Fitting a nanobody to a DUF29 protein

A glutamate projects from a helix of the target, a DUF29 domain-containing protein, and takes hydrogen bonds from neighboring loops of the starting nanobody. Around it lies a helical surface that mixes acidic, basic and aromatic side chains.

Target sequence: MMVNEARLYNQDFNLWLEQTAIAIKNQDVANMDWEGLLETIEDMGASEKRALRSYVKRLIEHILKLKYWESERQYNQKHWEKEIVNFREEIKDILKDSPSLNSYLEENYQDWFRKSVKAMAKEFDLPKDIFEPLETILKDE

Starting binder sequence: EVQLVESGGGVVQPGGSLRLSCVASRIIFRLVSMAWYRQTPGNQRDWLATISSRGSTNYADSVKGRFTVSRDNAKNTVYLQMNSLRPEDTALYYCRDLLDDYWGQGTLVTVSS

The two are predicted to dock like this:
């Protein structure tokens, strides 16, 4: 199919959603926008993976800050601790709703940890070759 | 680009109430934890309340029982209901996207007689 700005999906996404919901309710298979529906479902899946990655990276960063950024800890410790609790809850909720994402997390975790260490090393001193297992960062304590 | 727009600030007498709104755009709002902060001149921003993507809430001790955070995912909006307002609640109020760490521009609340 040509890229076409005349598609309702591209012109008015909210109206497209409303009309698509009506088509589903009426089981109107013949007039269903299958391309738009597939695009929407794939975008939702990508958004779940992106959120999981972001919360995991934020969690790692905050754990590193708490442990190693001593000059800032006095002012931020309670704030960072509350954010860690929140990030852990968000991650656990995503994985509870989408258990298949456990494999995605396990496959990428080492890379995400390494990248988070690299980013935090620009802000404060970190020990060489640090790593924390996934199960350790997800523990409630 | 994520945009967060606060509104609902104004002038109110002590003991009064206000409801702040924060409308988010260009984010997948159903996945995002949101928070409210406030700031007085010369001070750091103080955390007030957090609402998780699924609606779980936490409050700072200074506002617990007086402030209520809520969300409407259909409108991409988070709210802060502020009751029993006191002069020390006078501040610039901000909402924050905790996933991507974006801030709004703030809405001013003044509590004075």
């Amino acid at each position: 199919m040509m890229v076409n700005e005349a598609r309702l999906y591209n012109q008015d996404f909210n109206l497209w959603l409303e009309q698509t919901a009506i088509a589903i309710k009426n089981q109107d298979v013949a007039n269903m926008d299958w391309e738009g529906l597939l695009e929407t479902i794939e975008d939702m899946g990508a958004s779940e993976k992106r959120a999981l990655r972001s919360y995991v990276k934020r969690l790692i960063e905050h754990i590193l800050k708490l442990k190693y950024w001593e000059s800032e800890r006095q002012y931020n410790q309670k704030h960072w601790e509350k954010e860690i609790v929140n990030f852990r809850e968000e991650i656990k909720d995503i994985l509870k709703d989408s258990p298949s994402l456990n494999s995605y997390l396990e496959e990428n975790y080492q890379d995400w940890f390494r990248k988070s260490v690299k980013a935090m090393a620009k802000e404060f001193d970190l020990p060489k070759d640090i790593f924390e297992p996934l199960e350790t960062i997800l523990k409630d304590e | 680009e994520v945009q967060l727009v606060e509104s609902g600030g104004g002038v109110v007498q002590p003991g009064g109430s206000l409801r702040l709104s924060c409308v988010a755009s260009r984010i997948i709002f159903r996945l995002v934890s949101m928070a409210w902060y406030r700031q007085t001149p010369g001070n750091q921003r103080d955390w007030l309340a957090t609402i998780s993507s699924r609606g779980s809430t936490n409050y700072a001790d200074s506002v617990k029982g007086r402030f209520t955070v809520s969300r409407d995912n259909a409108k991409n909006t988070v709210y802060l209901q502020m009751n029993s307002l006191r002069p020390e609640d006078t501040a610039l109020y901000y909402c924050r996207d905790l996933l991507d760490d974006y801030w709004g521009q703030g809405t001013l609340v003044t509590v004075s007689s």

All structures and binding outcomes here are computed predictions, and none has been measured. Residues are numbered sequentially along each chain, not by an antibody scheme. Each design makes one edit to the reference, meaning the best binder so far.

Problem: In the binder's CDR3, Leu99 rests against target Ser54 and Tyr55, and its backbone hydrogen bonds to target Arg58. True or false: with Leu99 to Phe, the binder is predicted to bind less well than the reference.

Solution: True, far less well, so Leu99 stays. The ring also reaches target Arg50 and Ala51, but binder Tyr37 loses its hydrogen bond to target His79, and binder Leu31 leaves target Glu48. A rigid ring here may shift the rest of the binder.

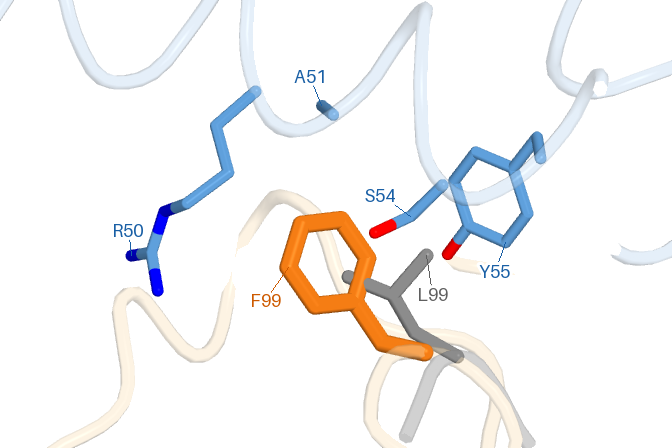
Leu99 to Phe, with the old side chain gray, the new one orange, and target Arg50, Ala51, Ser54 and Tyr55 blue. Each close-up shows one of several predicted models, with close polar atoms joined by dashes; the discussion ignores those that don't recur across predictions.

Problem: Binder Asp101, also in CDR3, lies against target Arg58. What is the expected affinity change for Asp101 to Glu?

Solution: An increase, and this design becomes the reference. Glu101 forms a salt bridge with Arg58, and binder Leu98 now meets target Phe87. The extra methylene probably gives the acid the reach it needs, outweighing its closeness to the negative charge of target Glu61.

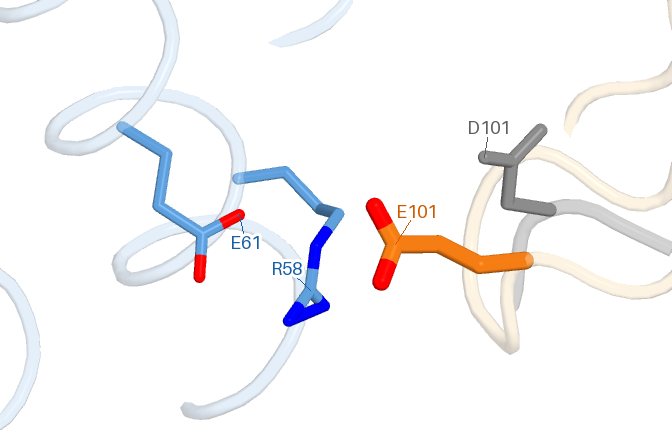
Asp101 to Glu, beside target Arg58 and Glu61.

Problem: In CDR2, binder Arg54 touches target Asp93 and forms a salt bridge with target Asp97. How does Arg54 to Leu stack up against the reference on predicted binding?

Solution: Far behind it, so Arg54 is kept. Leucine still touches Asp93, but the salt bridge is gone. This acidic patch likely needs a positive partner, which a hydrocarbon cannot supply.

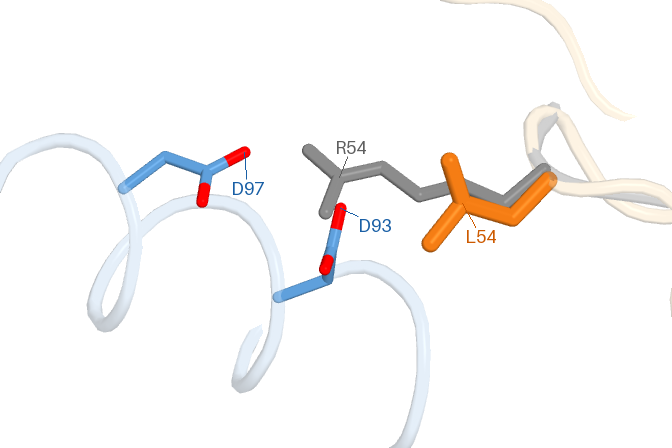
Arg54 to Leu, with target Asp93 and Asp97.

Problem: Binder Leu31 in CDR1 contacts target Ser47 and Ala51, and its backbone hydrogen bonds to target Tyr55. What is the predicted binding verdict on Leu31 to Thr?

Solution: Unfavorable: binding is weaker, and the edit is dropped. Threonine keeps the backbone bond and the Ala51 contact but loses Ser47. The shorter, more polar side chain probably covers the helix less well.

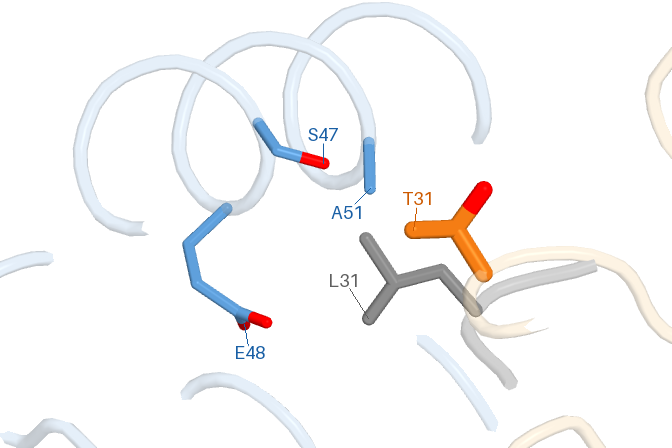
Leu31 to Thr, near target Ser47, Glu48 and Ala51.

Problem: Binder Ser33 in CDR1 hydrogen bonds to target Asn86 and Glu90 and, through its backbone, to target Tyr55. Is the Ser33 to Glu design predicted to bind less well than the reference?

Solution: Yes, far less well, and serine stays. The modelled complex is too uncertain to give new contacts. A plausible cause is that a larger, negative side chain replaces a hydrogen bond donor right beside Glu90.

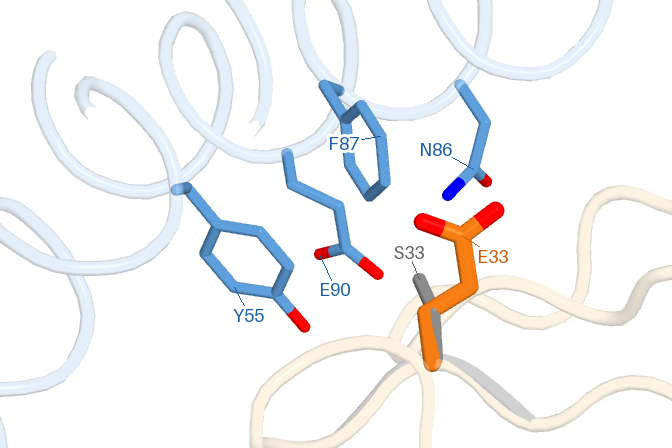
Ser33 to Glu, laid onto the reference pose, with target Tyr55, Asn86, Phe87 and Glu90.

Problem: Binder Ser53 in CDR2 hydrogen bonds to target Glu90 through both backbone and hydroxyl. Say plainly whether Ser53 to Gly helps or harms predicted binding.

Solution: Neither, really, and the reference stands. Glycine retains the backbone bond, while binder Leu31 trades target Ser47 for Glu48 and binder Leu98 leaves target Phe87. The hydroxyl seems dispensable as long as the backbone reaches Glu90.

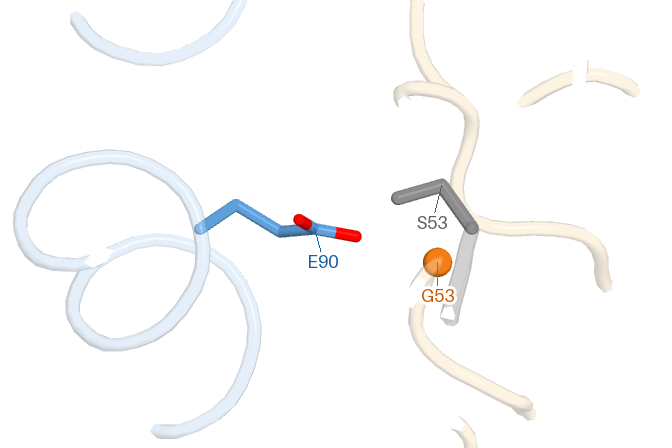
Ser53 to Gly, next to target Glu90.

Problem: Return to binder Ser33 and its hydrogen bonds with target Tyr55, Asn86 and Glu90. True or false: with Ser33 to Asp, predicted binding no longer matches the reference.

Solution: True, it falls far short, so the edit is discarded. No reliable binding arrangement emerges. Since the shorter acid fails as glutamate does, negative charge beside Glu90 is a likely culprit, though both acids are also bulkier than serine.

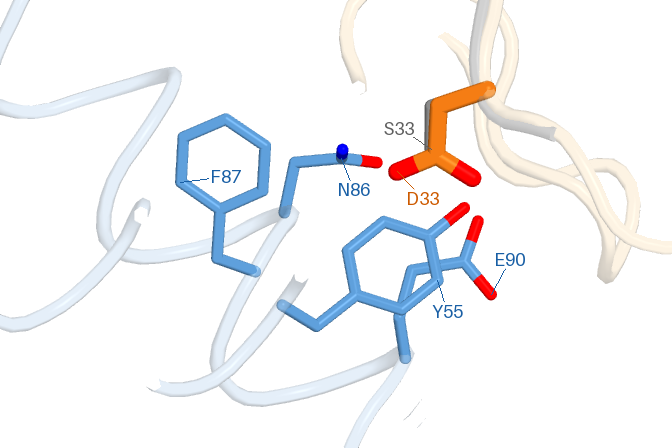
Ser33 to Asp, overlaid on the reference pose, with target Tyr55, Asn86, Phe87 and Glu90.

Problem: Binder Leu98 in CDR3 leans on the ring of target Phe87. What affinity change is expected for Leu98 to Lys?

Solution: A large decrease, so leucine remains. The binder cannot be placed on the target with confidence. Bringing a charged amine into a hydrophobic contact probably costs too much in lost hydration.

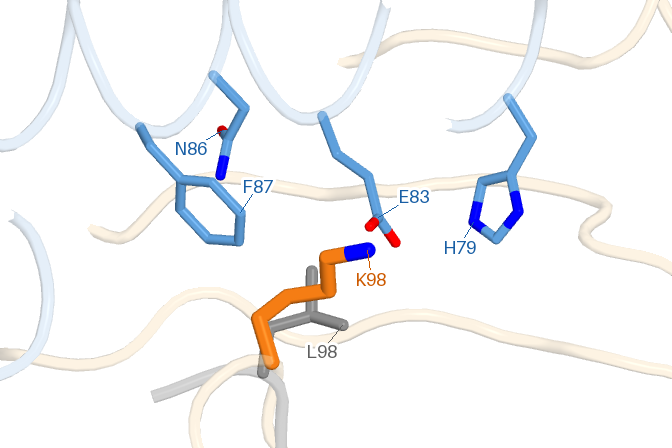
Leu98 to Lys, laid onto the reference pose, with target His79, Glu83, Asn86 and Phe87.

Problem: Take the same contact between binder Leu98 and target Phe87. Where does Leu98 to Phe stand against the reference on computed binding?

Solution: Far behind, and it is not kept. The new ring still meets Phe87, and contacts appear elsewhere, including a hydrogen bond from binder Trp47 to target Glu83. However, binder Leu99 loses its backbone bond to target Arg58, suggesting that the ring displaces CDR3.

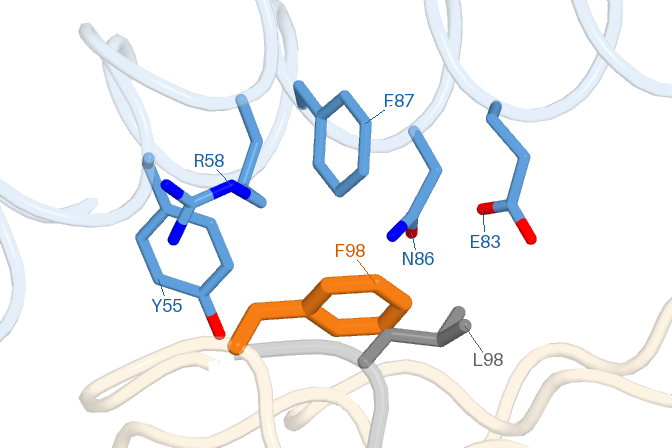
Leu98 to Phe, among target Tyr55, Arg58, Glu83, Asn86 and Phe87.

Problem: Binder Ser52 in CDR2 only grazes target Asn86 and Glu90. What is the binding verdict on Ser52 to Lys?

Solution: Unfavorable: predicted binding weakens, so Ser52 stays. Lysine lies against Asn86 and forms a salt bridge with target Glu89, but binder Tyr59 loses its backbone bond to target Lys82, and binder Leu98 parts from target Phe87. Making room for the long side chain may cost more than the bridge returns.

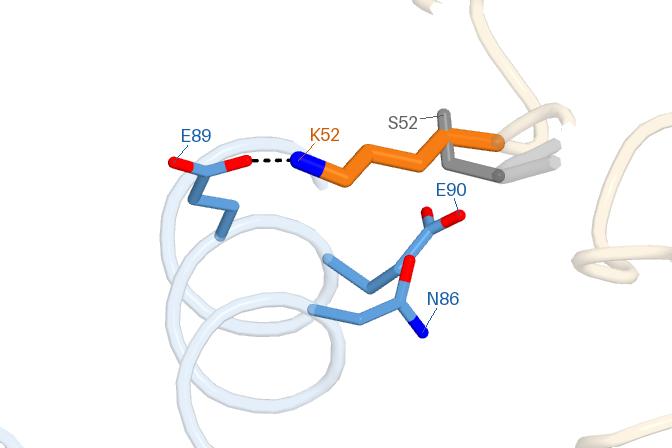
Ser52 to Lys, with target Asn86, Glu89 and Glu90.

Problem: In the reference, binder Leu99 touches target Ala51, Ser54 and Tyr55, with its backbone bonded to target Arg58. Is Leu99 to Trp expected to bind less well?

Solution: Yes, less well, and the reference is unchanged. Tryptophan extends to target Ser47 and Arg50 and adds hydrogen bonds to Ser54 and the Arg50 backbone, but gives up Tyr55. Aromatic rings seem a poor fit here, although size alone cannot be the reason, since the smaller phenylalanine suffers the larger setback.

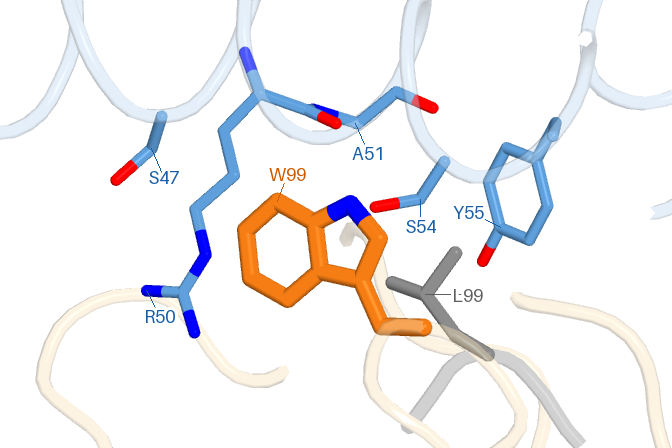
Leu99 to Trp, with target Ser47, Arg50, Ala51, Ser54 and Tyr55.

Problem: Consider binder Ser52 again, in light contact with target Asn86 and Glu90. Put plainly, does Ser52 to Glu help or harm modelled binding?

Solution: It harms it greatly and is set aside. The new carboxylate sits near target Glu90 and Asp93, and binder Leu98 loses target Phe87. Charge repulsion probably adds to the cost of a larger side chain.

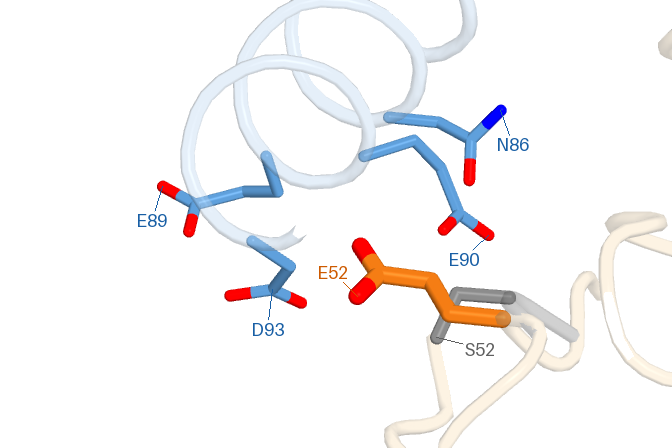
Ser52 to Glu, near target Asn86, Glu89, Glu90 and Asp93.

Problem: Binder Ser53 holds target Glu90 by backbone and side chain. True or false: with Ser53 to Asn, the binder is no longer expected to bind as well as the reference.

Solution: True, by a wide margin, so serine is retained. The prediction settles on no trustworthy complex. Asparagine can donate hydrogen bonds, but its extra bulk may keep the backbone away from Glu90.

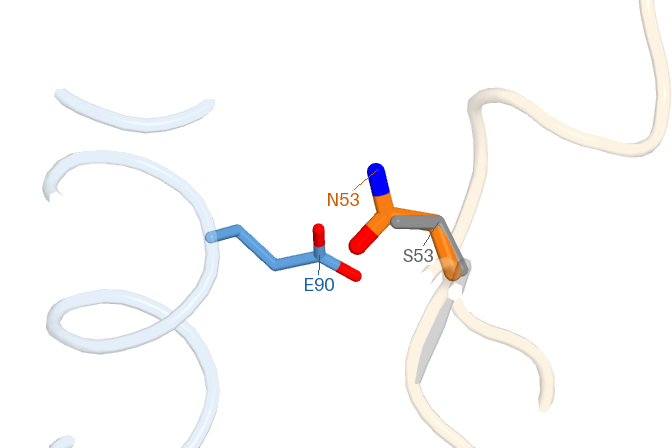
Ser53 to Asn, overlaid on the reference pose, beside target Glu90.

Problem: Stay with binder Ser53 and its bonds to the acidic target Glu90. What is the expected affinity change for Ser53 to Arg?

Solution: A steep decrease, and the edit is dropped. Again the binder's placement is uncertain. With glycine tolerated and both larger residues failing, space appears to matter more here than complementary charge.

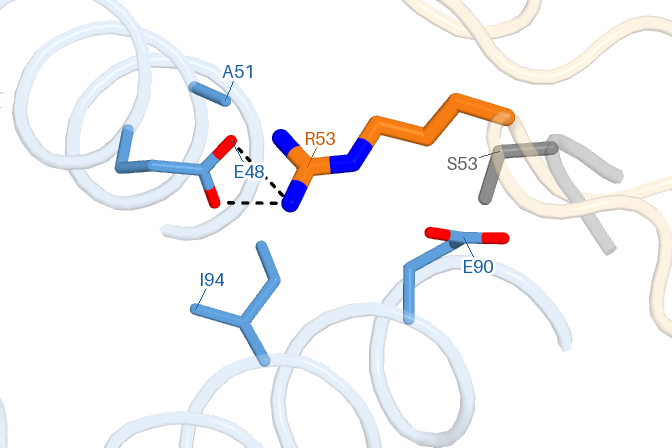
Ser53 to Arg, with target Glu48, Ala51, Glu90 and Ile94.

Problem: Binder Leu99 sits against target Ala51, Ser54 and Tyr55 and bonds through its backbone to target Arg58. How does Leu99 to Gln stack up against the reference on predicted binding?

Solution: Ahead of it, so Gln99 joins Glu101 in the new reference. Glutamine keeps all those partners except Ser54. In CDR2, binder Thr50 and Ser56 gain hydrogen bonds to target Glu83 and Glu89, respectively. A flexible, polar side chain may suit this partly polar surface better than leucine or a ring, letting the binder settle.

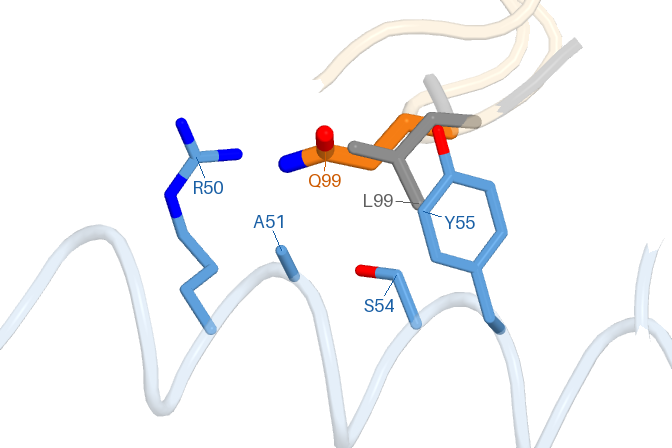
Leu99 to Gln, with target Arg50, Ala51, Ser54 and Tyr55.

Problem: Next door, binder Leu98 still contacts target Phe87. What is the computed verdict on Leu98 to Val?

Solution: Unfavorable: predicted binding is much weaker, and Leu98 stays. There is no dependable structure to inspect, but valine may be too short to reach the ring. Taken with lysine and phenylalanine, this suggests a need for leucine's shape as well as its hydrophobicity.

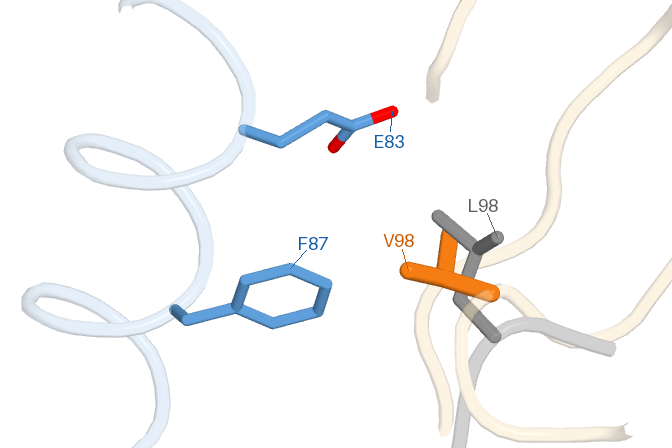
Leu98 to Val, laid onto the reference pose, with target Glu83 and Phe87.

Problem: Binder Ser52 just brushes target Asn86 and Glu90. Is the Ser52 to Phe design predicted to bind less well than the reference?

Solution: Yes, far less well, so it is not carried forward. The ring covers target Asn86, Glu89 and Glu90, and nearby hydrogen bonds rearrange. Binder Ser33 loses Asn86, binder Thr50 switches from target Glu83 to Asn86, and binder Tyr37 picks up Glu83. Bulk here likely disturbs a polar network that serine leaves intact.

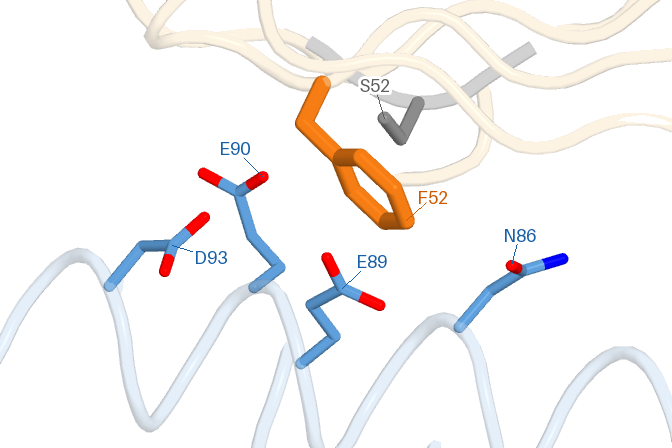
Ser52 to Phe, with target Asn86, Glu89, Glu90 and Asp93.

Problem: Binder Val32 in CDR1 makes only glancing contact with target Tyr55 and Glu90. Say plainly whether Val32 to Gly helps or harms predicted binding.

Solution: It helps, and this design becomes the reference. Glycine itself hardly touches the target, but its neighbors change partners. Binder Ile28 gains target Asp43, and binder Phe29 gains target Met44 and Glu48, while binder Leu31 releases target Ala51 and Tyr55, and binder Ser56 releases target Glu89. Glycine's backbone freedom may let CDR1 lie more comfortably along the helix.

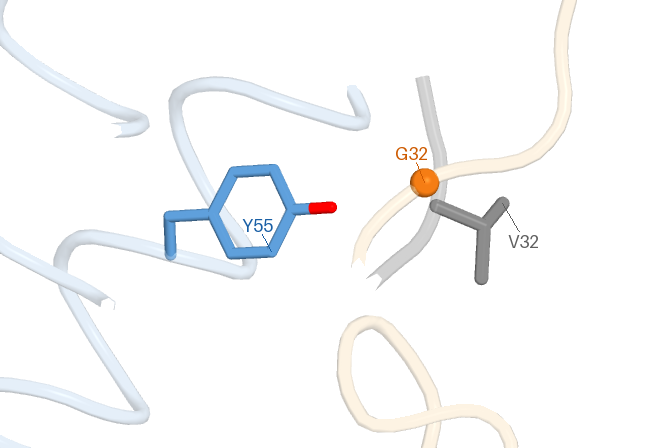
Val32 to Gly, beside target Tyr55.

The best design overall combines Asp101 to Glu, Leu99 to Gln and Val32 to Gly, and is predicted to bind far better than the start.

Final binder sequence: EVQLVESGGGVVQPGGSLRLSCVASRIIFRLGSMAWYRQTPGNQRDWLATISSRGSTNYADSVKGRFTVSRDNAKNTVYLQMNSLRPEDTALYYCRDLQDEYWGQGTLVTVSS

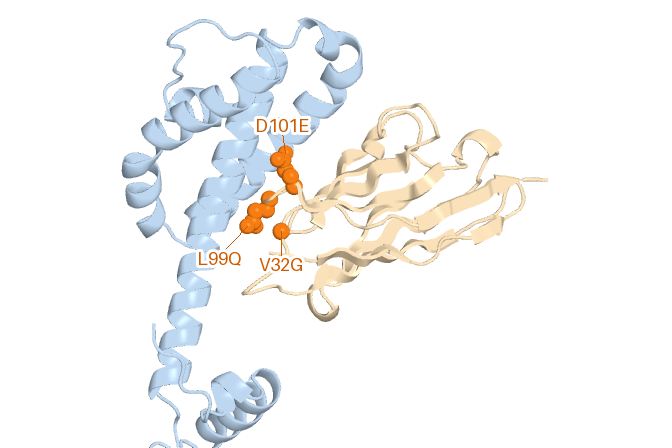
The whole final complex, with the target pale blue, the binder pale orange, and the side chains that differ from the start as orange spheres.

The predictions favor small binder residues around target Glu90: serine at 33, serine at 52, and serine or glycine at 53. Beside them they favor a positive Arg54, which pairs with target Asp97 at the start and Asp93 in the final design. In CDR3, they favor Leu98 against target Phe87, a flexible, polar Gln99 with its backbone bonded to target Arg58, and Glu101, long enough to form a salt bridge with that arginine. In CDR1, they favor Gly32, with binder Ile28 and Phe29 lying along the target helix. The final model also has salt bridges from binder Arg30, Asp61 and Asp100 to target Glu48, Lys78 and Arg50, respectively, though no edit tests them.

On the binder, the predictions argue against acids at 33 or 52, larger side chains at 52 or 53, aromatic rings at 98 or 99, a shorter or charged residue at 98, and loss of the charge at 54. Threonine at 31 is also disfavored, at least alongside Val32. On this target, a bulky side chain that adds contacts of its own often gives up others, so judge each edit by the whole interface.